Varying an antibody against a Burkholderia DUF551 protein

The target is a DUF551 domain-containing protein from Burkholderia pseudomallei.

Target sequence: MRFHVKTPSTFDWIRVSDKLPPVASRGHLSEYMLVTVADQFRYVDIDRYDHRSHAWEAHGARPTHWLPLPSPAPVAFDELKA

Starting antibody Fv, with heavy chain (HC) and light chain (LC) each numbered sequentially: VH: QVQLQESGPGLVKPSETLSLTCTVSGFSVSGRRQHWVRQAPGKGLEWLGVIVLGDRPIYNTPFTSRLTISVDTSKNQFSLKLSSVTAADTAVYYCARLEVGPKWHWGQGTLVTVSS VL: EIVLTQSPDFQSVTPKEKVTITCRASQSIGSYLHWYQQKPDQSPKLLIKHATTLESGIPSRFSGSGSGTDFTLTINSLEAEDAATYYCQQYYTSPWTFGQGTKLEIK

Predicted starting complex, target first:
Amino acid sequence: MRFHVKTPSTFDWIRVSDKLPPVASRGHLSEYMLVTVADQFRYVDIDRYDHRSHAWEAHGARPTHWLPLPSPAPVAFDELKA
Amino acid sequence: QVQLQESGPGLVKPSETLSLTCTVSGFSVSGRRQHWVRQAPGKGLEWLGVIVLGDRPIYNTPFTSRLTISVDTSKNQFSLKLSSVTAADTAVYYCARLEVGPKWHWGQGTLVTVSS
Amino acid sequence: EIVLTQSPDFQSVTPKEKVTITCRASQSIGSYLHWYQQKPDQSPKLLIKHATTLESGIPSRFSGSGSGTDFTLTINSLEAEDAATYYCQQYYTSPWTFGQGTKLEIK
Repeated sequence: MRFHVKTPSTFDWIRVSDKLPPVASRGHLSEYMLVTVADQFRYVDIDRYDHRSHAWEAHGARPTHWLPLPSPAPVAFDELKA
Repeated sequence: QVQLQESGPGLVKPSETLSLTCTVSGFSVSGRRQHWVRQAPGKGLEWLGVIVLGDRPIYNTPFTSRLTISVDTSKNQFSLKLSSVTAADTAVYYCARLEVGPKWHWGQGTLVTVSS
Repeated sequence: EIVLTQSPDFQSVTPKEKVTITCRASQSIGSYLHWYQQKPDQSPKLLIKHATTLESGIPSRFSGSGSGTDFTLTINSLEAEDAATYYCQQYYTSPWTFGQGTKLEIK
């Protein structure tokens, strides 16, 4: 049996202009997020937002969208038995 | 401890290609951002470009036709090539990290003189 | 492209005095500005990141302030070792640009 691997074609990206990533538990930094960085081309990277300075740590003002990182993949059942 | 070291020929003839490497120790170049900046003698700093995730370059507009920035993960190196050089390309060339983060480094720089 | 204009271009200063260097951006850049120190024949050294944050290992006599278009680097009690050229740099968006530099000399 052959399955066609389905690549996700869309994600629920959040516009930076609509909402900023929330502050993590302590301080003024968000969690690390996936970001869409808009420059000479668009690309995906990782960054976090600093609410004290109102700035992204790595990409300047170029992030246009963000998305929470997914949880880690779960441990497979057979790995638990090892 | 991260270290950045530029290397390449100190003298390049006009119309030829300037070729430099930035060797990184203490940190993997894979998937990392790395900037190139130059400084003509007695002048200010000029940003050339950056390699970003996916090994894709973003160039400063005046250099888009002449500049190639690349990465070689097997040698842990970034590379810069600038074609069709003139005396105006004489400068100290730096590889650098310019983002806010826990480690912020410039290489020591390497002078490239373009002269016949 | 975002032009950064520093003032003054050059200043001769007596040790122990307070020094103020300004950087004005041609458009708002939030707090996306760094300050560097460069001594002759050396690479630039980061002093202040993100307009106001002192880099680890930099003496507390250095401070940065401002946001938007107007930024200031202050050296509260100048030391002889602070003789250097100082640059502001924006990283709001590409192309990343630098101010023209401010050279400080000790009287």

All structures here are computed, so every effect on binding is a prediction rather than a measurement.

What does LC Y92->M do to a tyrosine that lies against target A61 and shares a backbone hydrogen bond with it? It is predicted to impair binding, and the candidate cannot be placed reliably. Methionine has the same backbone, so the ring probably helps by packing or by supporting the loop.

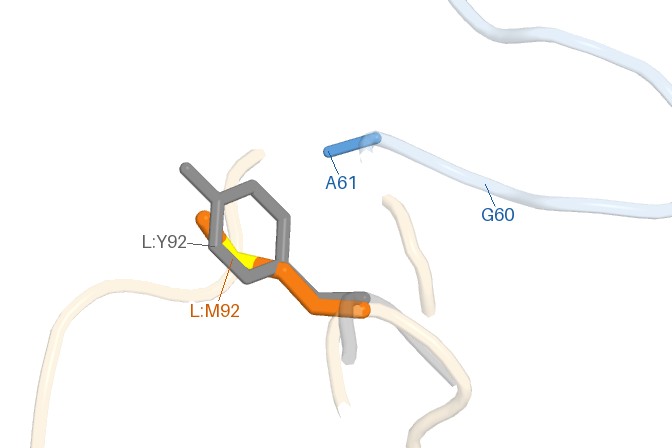
LC Y92->M beside target G60 and A61, with the old side chain gray, the new one orange and target residues blue. The close-ups each come from a single predicted structure, whose polar contacts are dashed; the text counts only contacts that most of the models share.

HC I58 rests on target D39, Q40 and F41, so how does HC I58->N fare? It comes out behind the starting design in the prediction, with its position uncertain. A polar amide likely suits the target's phenylalanine less well than a hydrocarbon does.

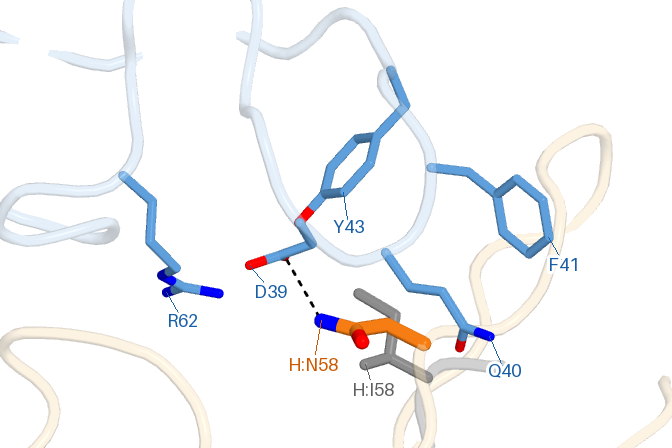
HC I58->N near target D39, Q40, F41 and Y43.

What about HC R33->N + HC V52->L + LC W96->D? The arginine forms a salt bridge with target D45 and a hydrogen bond to H59, the valine meets target F41 and Y43, and the tryptophan grazes target R62. The result is a predicted loss with no dependable structure, and no single mutation can be blamed.

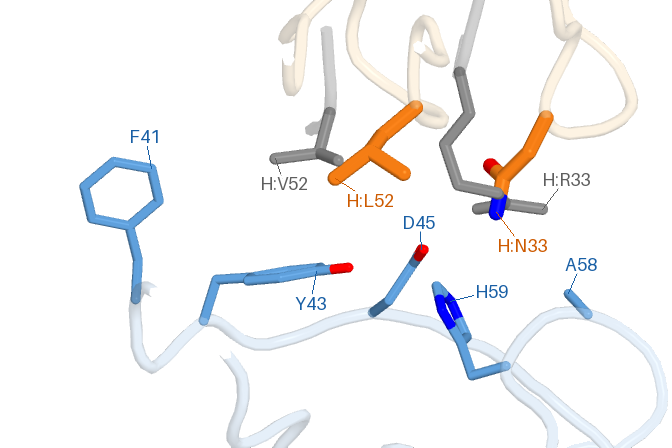
HC R33->N + HC V52->L near target F41, Y43, D45 and H59.

How does HC V52->L + HC I58->W + LC Y92->H compare, replacing two residues on target F41 and one on target A61? The modelled interface deteriorates, and the new contacts are unclear. Crowding around target F41 is plausible, though the light chain mutation could also contribute.

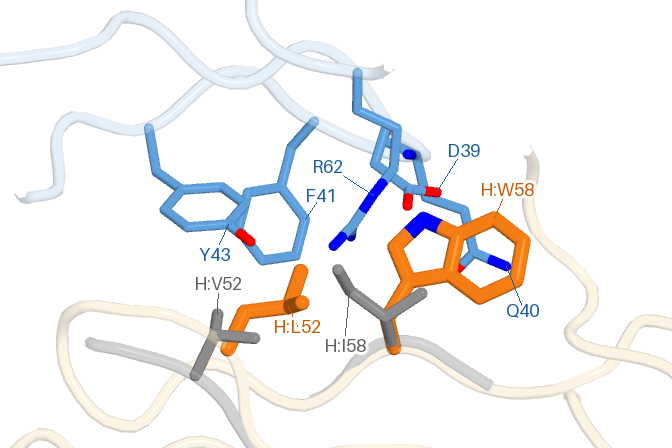
HC I58->W + HC V52->L, laid onto the earlier design's pose, near target Q40, F41 and Y43.

What happens with HC I58->T + LC Y32->L + LC Y92->V? Besides the contacts with target F41 and A61 just described, this alters LC Y32, which covers target A55, G60 and A61 and hydrogen-bonds to the target backbone at W56 and G60. Predicted binding suffers, and no clear arrangement emerges. Leucine's side chain cannot make those bonds, which is one possible cause.

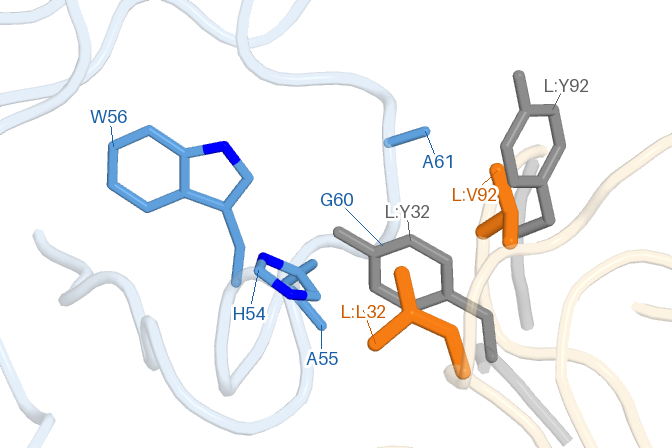
LC Y32->L + LC Y92->V, overlaid on the earlier design's pose, near target A55, W56, G60 and A61.

And HC R33->P, at the arginine that engages target D45 and H59? This is a predicted loss, with no trustworthy placement. Proline offers the aspartate neither a charge nor a hydrogen bond donor, and may also strain the loop.

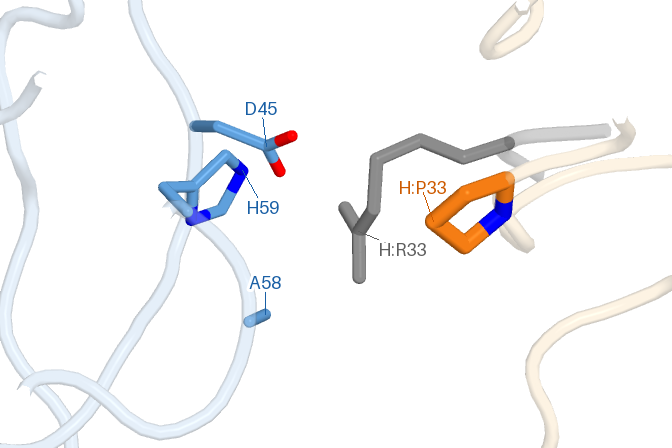
HC R33->P, overlaid on the earlier design's pose, near target D45, A58 and H59.

HC R56 leans on target F41, so what follows from HC R56->V? The candidate falls behind in the prediction, and its docking is uncertain. Arginine's long side chain can lie along an aromatic ring, and valine may lack the reach.

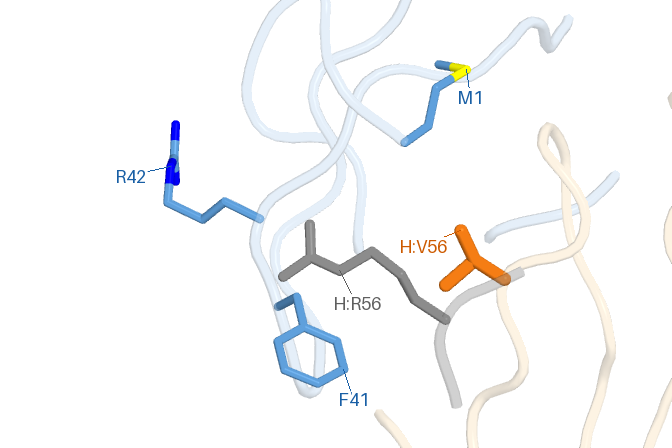
HC R56->V near target M1, F41 and R42.

How does HC I58->R + HC E99->F + LC T93->Y do? The isoleucine sits on target D39 through F41, the glutamate touches target A58, and the threonine skims target R62. The trio is predicted to impair binding, without a reliable structure to show why. The starting design remains the running best.

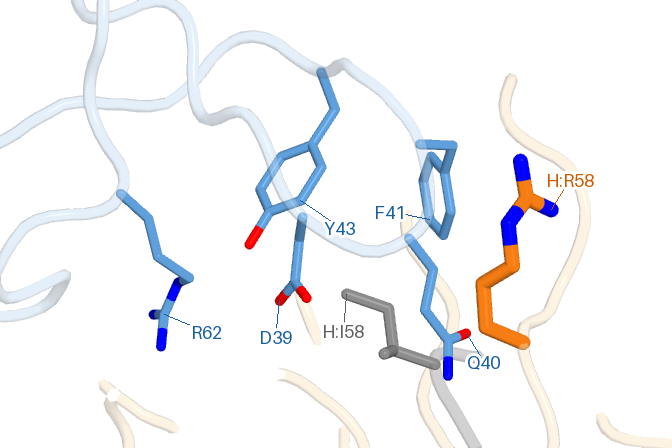
HC I58->R near target D39, Q40, F41 and R62.

What comes of HC P57->A, where the proline only brushes target F41? It brings a large predicted gain and becomes the running best. Alanine makes only glancing contact with target Q40 and F41, and HC R33 loses its hydrogen bond to target H59, so the contacts do not explain the gain. Removing proline's backbone constraint may let the neighbouring residues settle better.

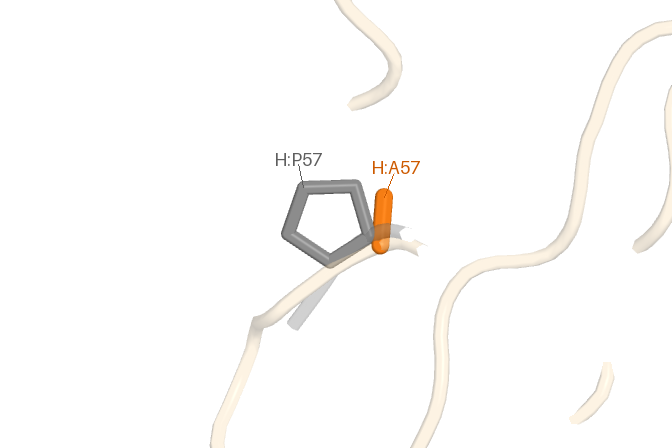
HC P57->A, with no target residue close enough to draw.

With that alanine in place, HC I58 touches target Y43 as well as D39, Q40 and F41, so what does HC I58->A do? The modelled interface deteriorates sharply, leaving no convincing placement. A lone methyl group probably cannot cover this patch.

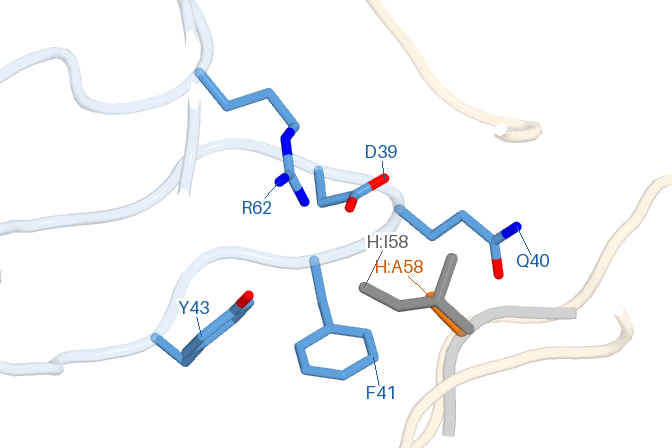
HC I58->A near target D39, Q40, F41 and Y43.

How about HC I58->V, on the same patch? The prediction is essentially unchanged, and the running best keeps isoleucine. Valine gives up target Y43 but retains D39, Q40 and F41, suggesting that a compact, branched hydrocarbon is what matters.

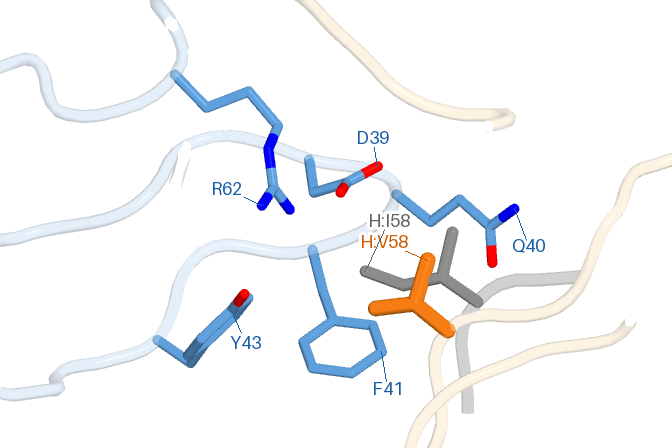
HC I58->V near target D39, Q40, F41 and Y43.

What is the effect of HC L98->Q, at a leucine with no consistent target contact? It is predicted to improve binding and joins the running best. Glutamine hydrogen-bonds to the backbone of target A58, while HC P102, LC Y91 and LC W96 gain packing against target E57, A58 and R62, respectively. The amide likely anchors this target loop as leucine could not.

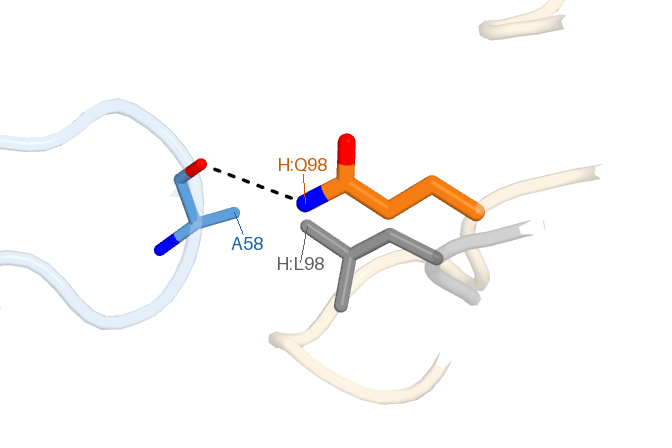
HC L98->Q beside target A58.

Where does HC R33->H + HC V100->L + HC P102->I land? In the running best, the arginine pairs with target D45, the valine rests on target Y32, and the proline on target E57. The candidate comes out behind in the prediction. Histidine hydrogen-bonds to target D45 and touches Y43, leucine adds target I46, and isoleucine keeps target E57, while HC I58 loses target Y43. These contacts give no clear cause, though losing proline's rigidity might matter.

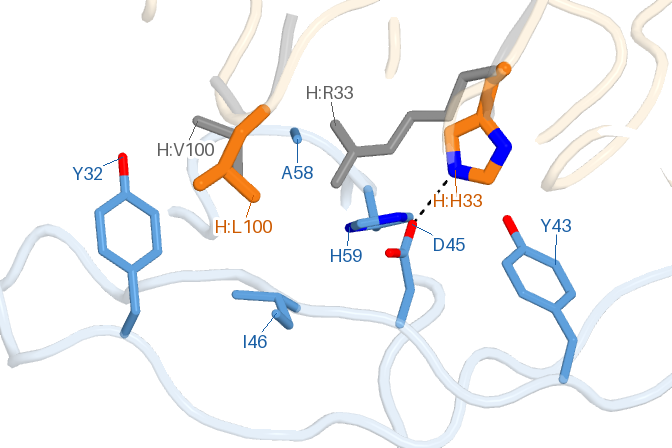
HC R33->H + HC V100->L near target Y32, Y43, D45 and I46.

What of HC V52->I + HC I58->H + LC T53->E? Both heavy chain residues contact target F41 and Y43, and the threonine hydrogen-bonds to target R52. The predicted loss is large, and the complex is poorly defined. Histidine may fit the aromatic patch badly, but its effect is not isolated.

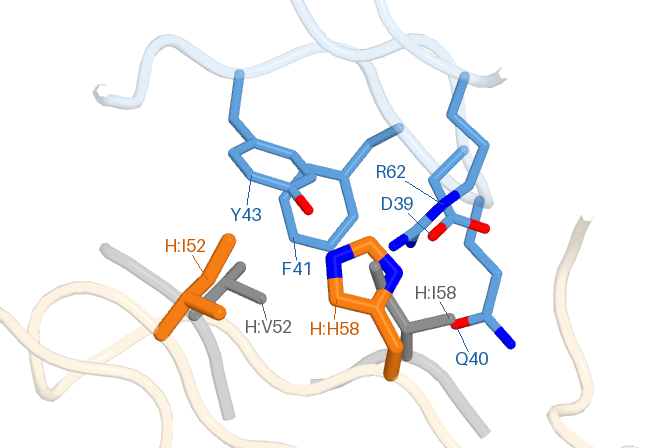
HC I58->H + HC V52->I near target Q40, F41 and Y43.

How does HC R33->H + HC L53->G + LC W96->R fare? The arginine holds the salt bridge to target D45, the leucine grazes target V44, and the tryptophan lies against target R62. The modelled interface improves, and all three mutations enter the running best.

Histidine hydrogen-bonds to target D45 while neighbouring HC R32 takes over the salt bridge. Glycine makes no lasting contact, and LC R96 hydrogen-bonds to the backbone of target A58 despite the nearby positive charge of target R62. Elsewhere, HC V100 gains target I46, LC H50 bonds to target D50, and HC I58 loses target Y43. The richer polar network may explain the gain, but credit belongs to the set.

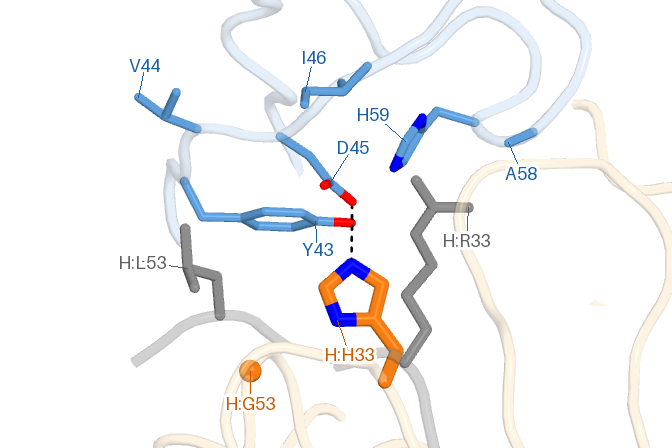
HC R33->H + HC L53->G near target Y43, V44, D45 and I46.

What does HC P102->M do at the proline lying against target E57? It is predicted to impair binding severely. Methionine keeps that contact, but HC V100 loses target I46 and LC H50 loses its hold on target D50. This proline probably maintains a loop shape that other contacts depend on.

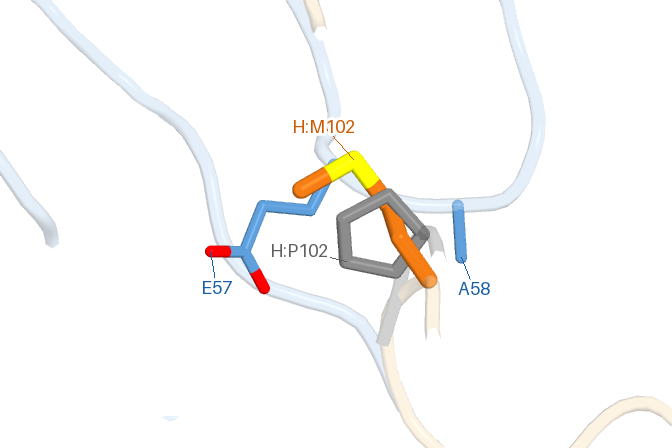
HC P102->M near target E57 and A58.

And HC I58->T + LC Y91->A + LC R96->L? The isoleucine covers target D39 through F41, the tyrosine spans target E57 through G60 and bonds to the W56 backbone, and the arginine bonds to target A58. The candidate comes out far behind in the prediction, with no credible placement. Stripping away both packing surface and backbone partners is the likely combined cause.

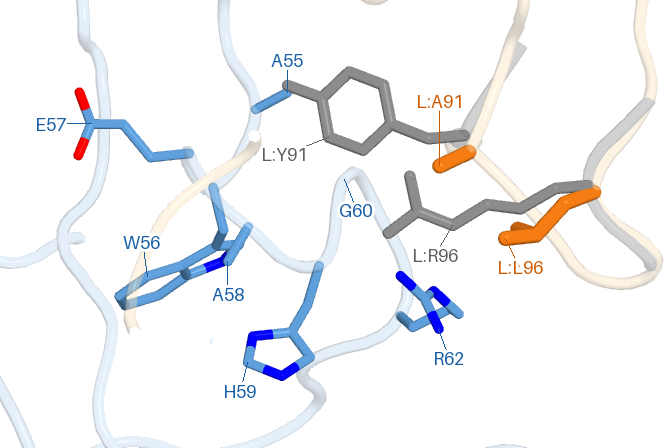
LC Y91->A + LC R96->L near target W56, E57, A58, G60 and R62.

What happens with HC V100->L, where valine touches target Y32 and I46? Predicted binding stays about level, so the running best keeps valine. Leucine reaches the same two residues, suggesting room for either side chain, although HC R32 loses its salt bridge to target D45.

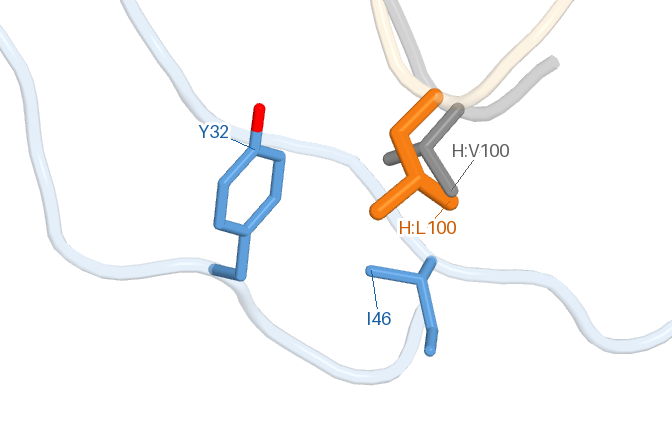
HC V100->L beside target Y32 and I46.

The best design overall carries HC R33->H + HC L53->G + HC P57->A + HC L98->Q + LC W96->R, and comes out far ahead of the start in the prediction, with a confidently modelled interface.

Final sequence: VH: QVQLQESGPGLVKPSETLSLTCTVSGFSVSGRHQHWVRQAPGKGLEWLGVIVGGDRAIYNTPFTSRLTISVDTSKNQFSLKLSSVTAADTAVYYCARQEVGPKWHWGQGTLVTVSS VL: EIVLTQSPDFQSVTPKEKVTITCRASQSIGSYLHWYQQKPDQSPKLLIKHATTLESGIPSRFSGSGSGTDFTLTINSLEAEDAATYYCQQYYTSPRTFGQGTKLEIK

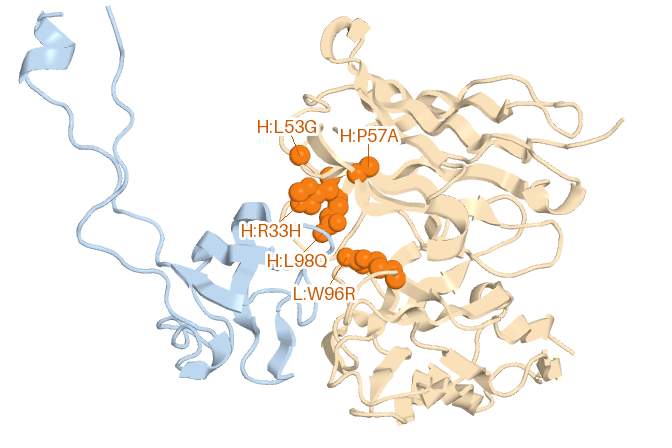
The final complex, with the target pale blue, the binder pale orange and side chains that differ from the start as orange spheres.

Around target F41, the predictions favor compact hydrophobic packing: isoleucine or valine at HC 58, alongside HC V52 and the long side chain of HC R56. At target D45 they favor charge and hydrogen bond donors, supplied by HC R32 and H33. Valine or leucine at HC 100 covers target Y32 and I46.

Along target W56 through A61, the favored design lays down the rings of LC Y32, Y91 and Y92 and bonds to the target's backbone, with HC Q98 and LC R96 both reaching target A58. The predictions argue against tiny or polar residues at HC 58, proline at HC 33, and giving up the light chain tyrosines, although only LC Y92 is changed alone. Proline needs judging site by site: alanine is much preferred at HC 57, while proline is the residue to keep at HC 102.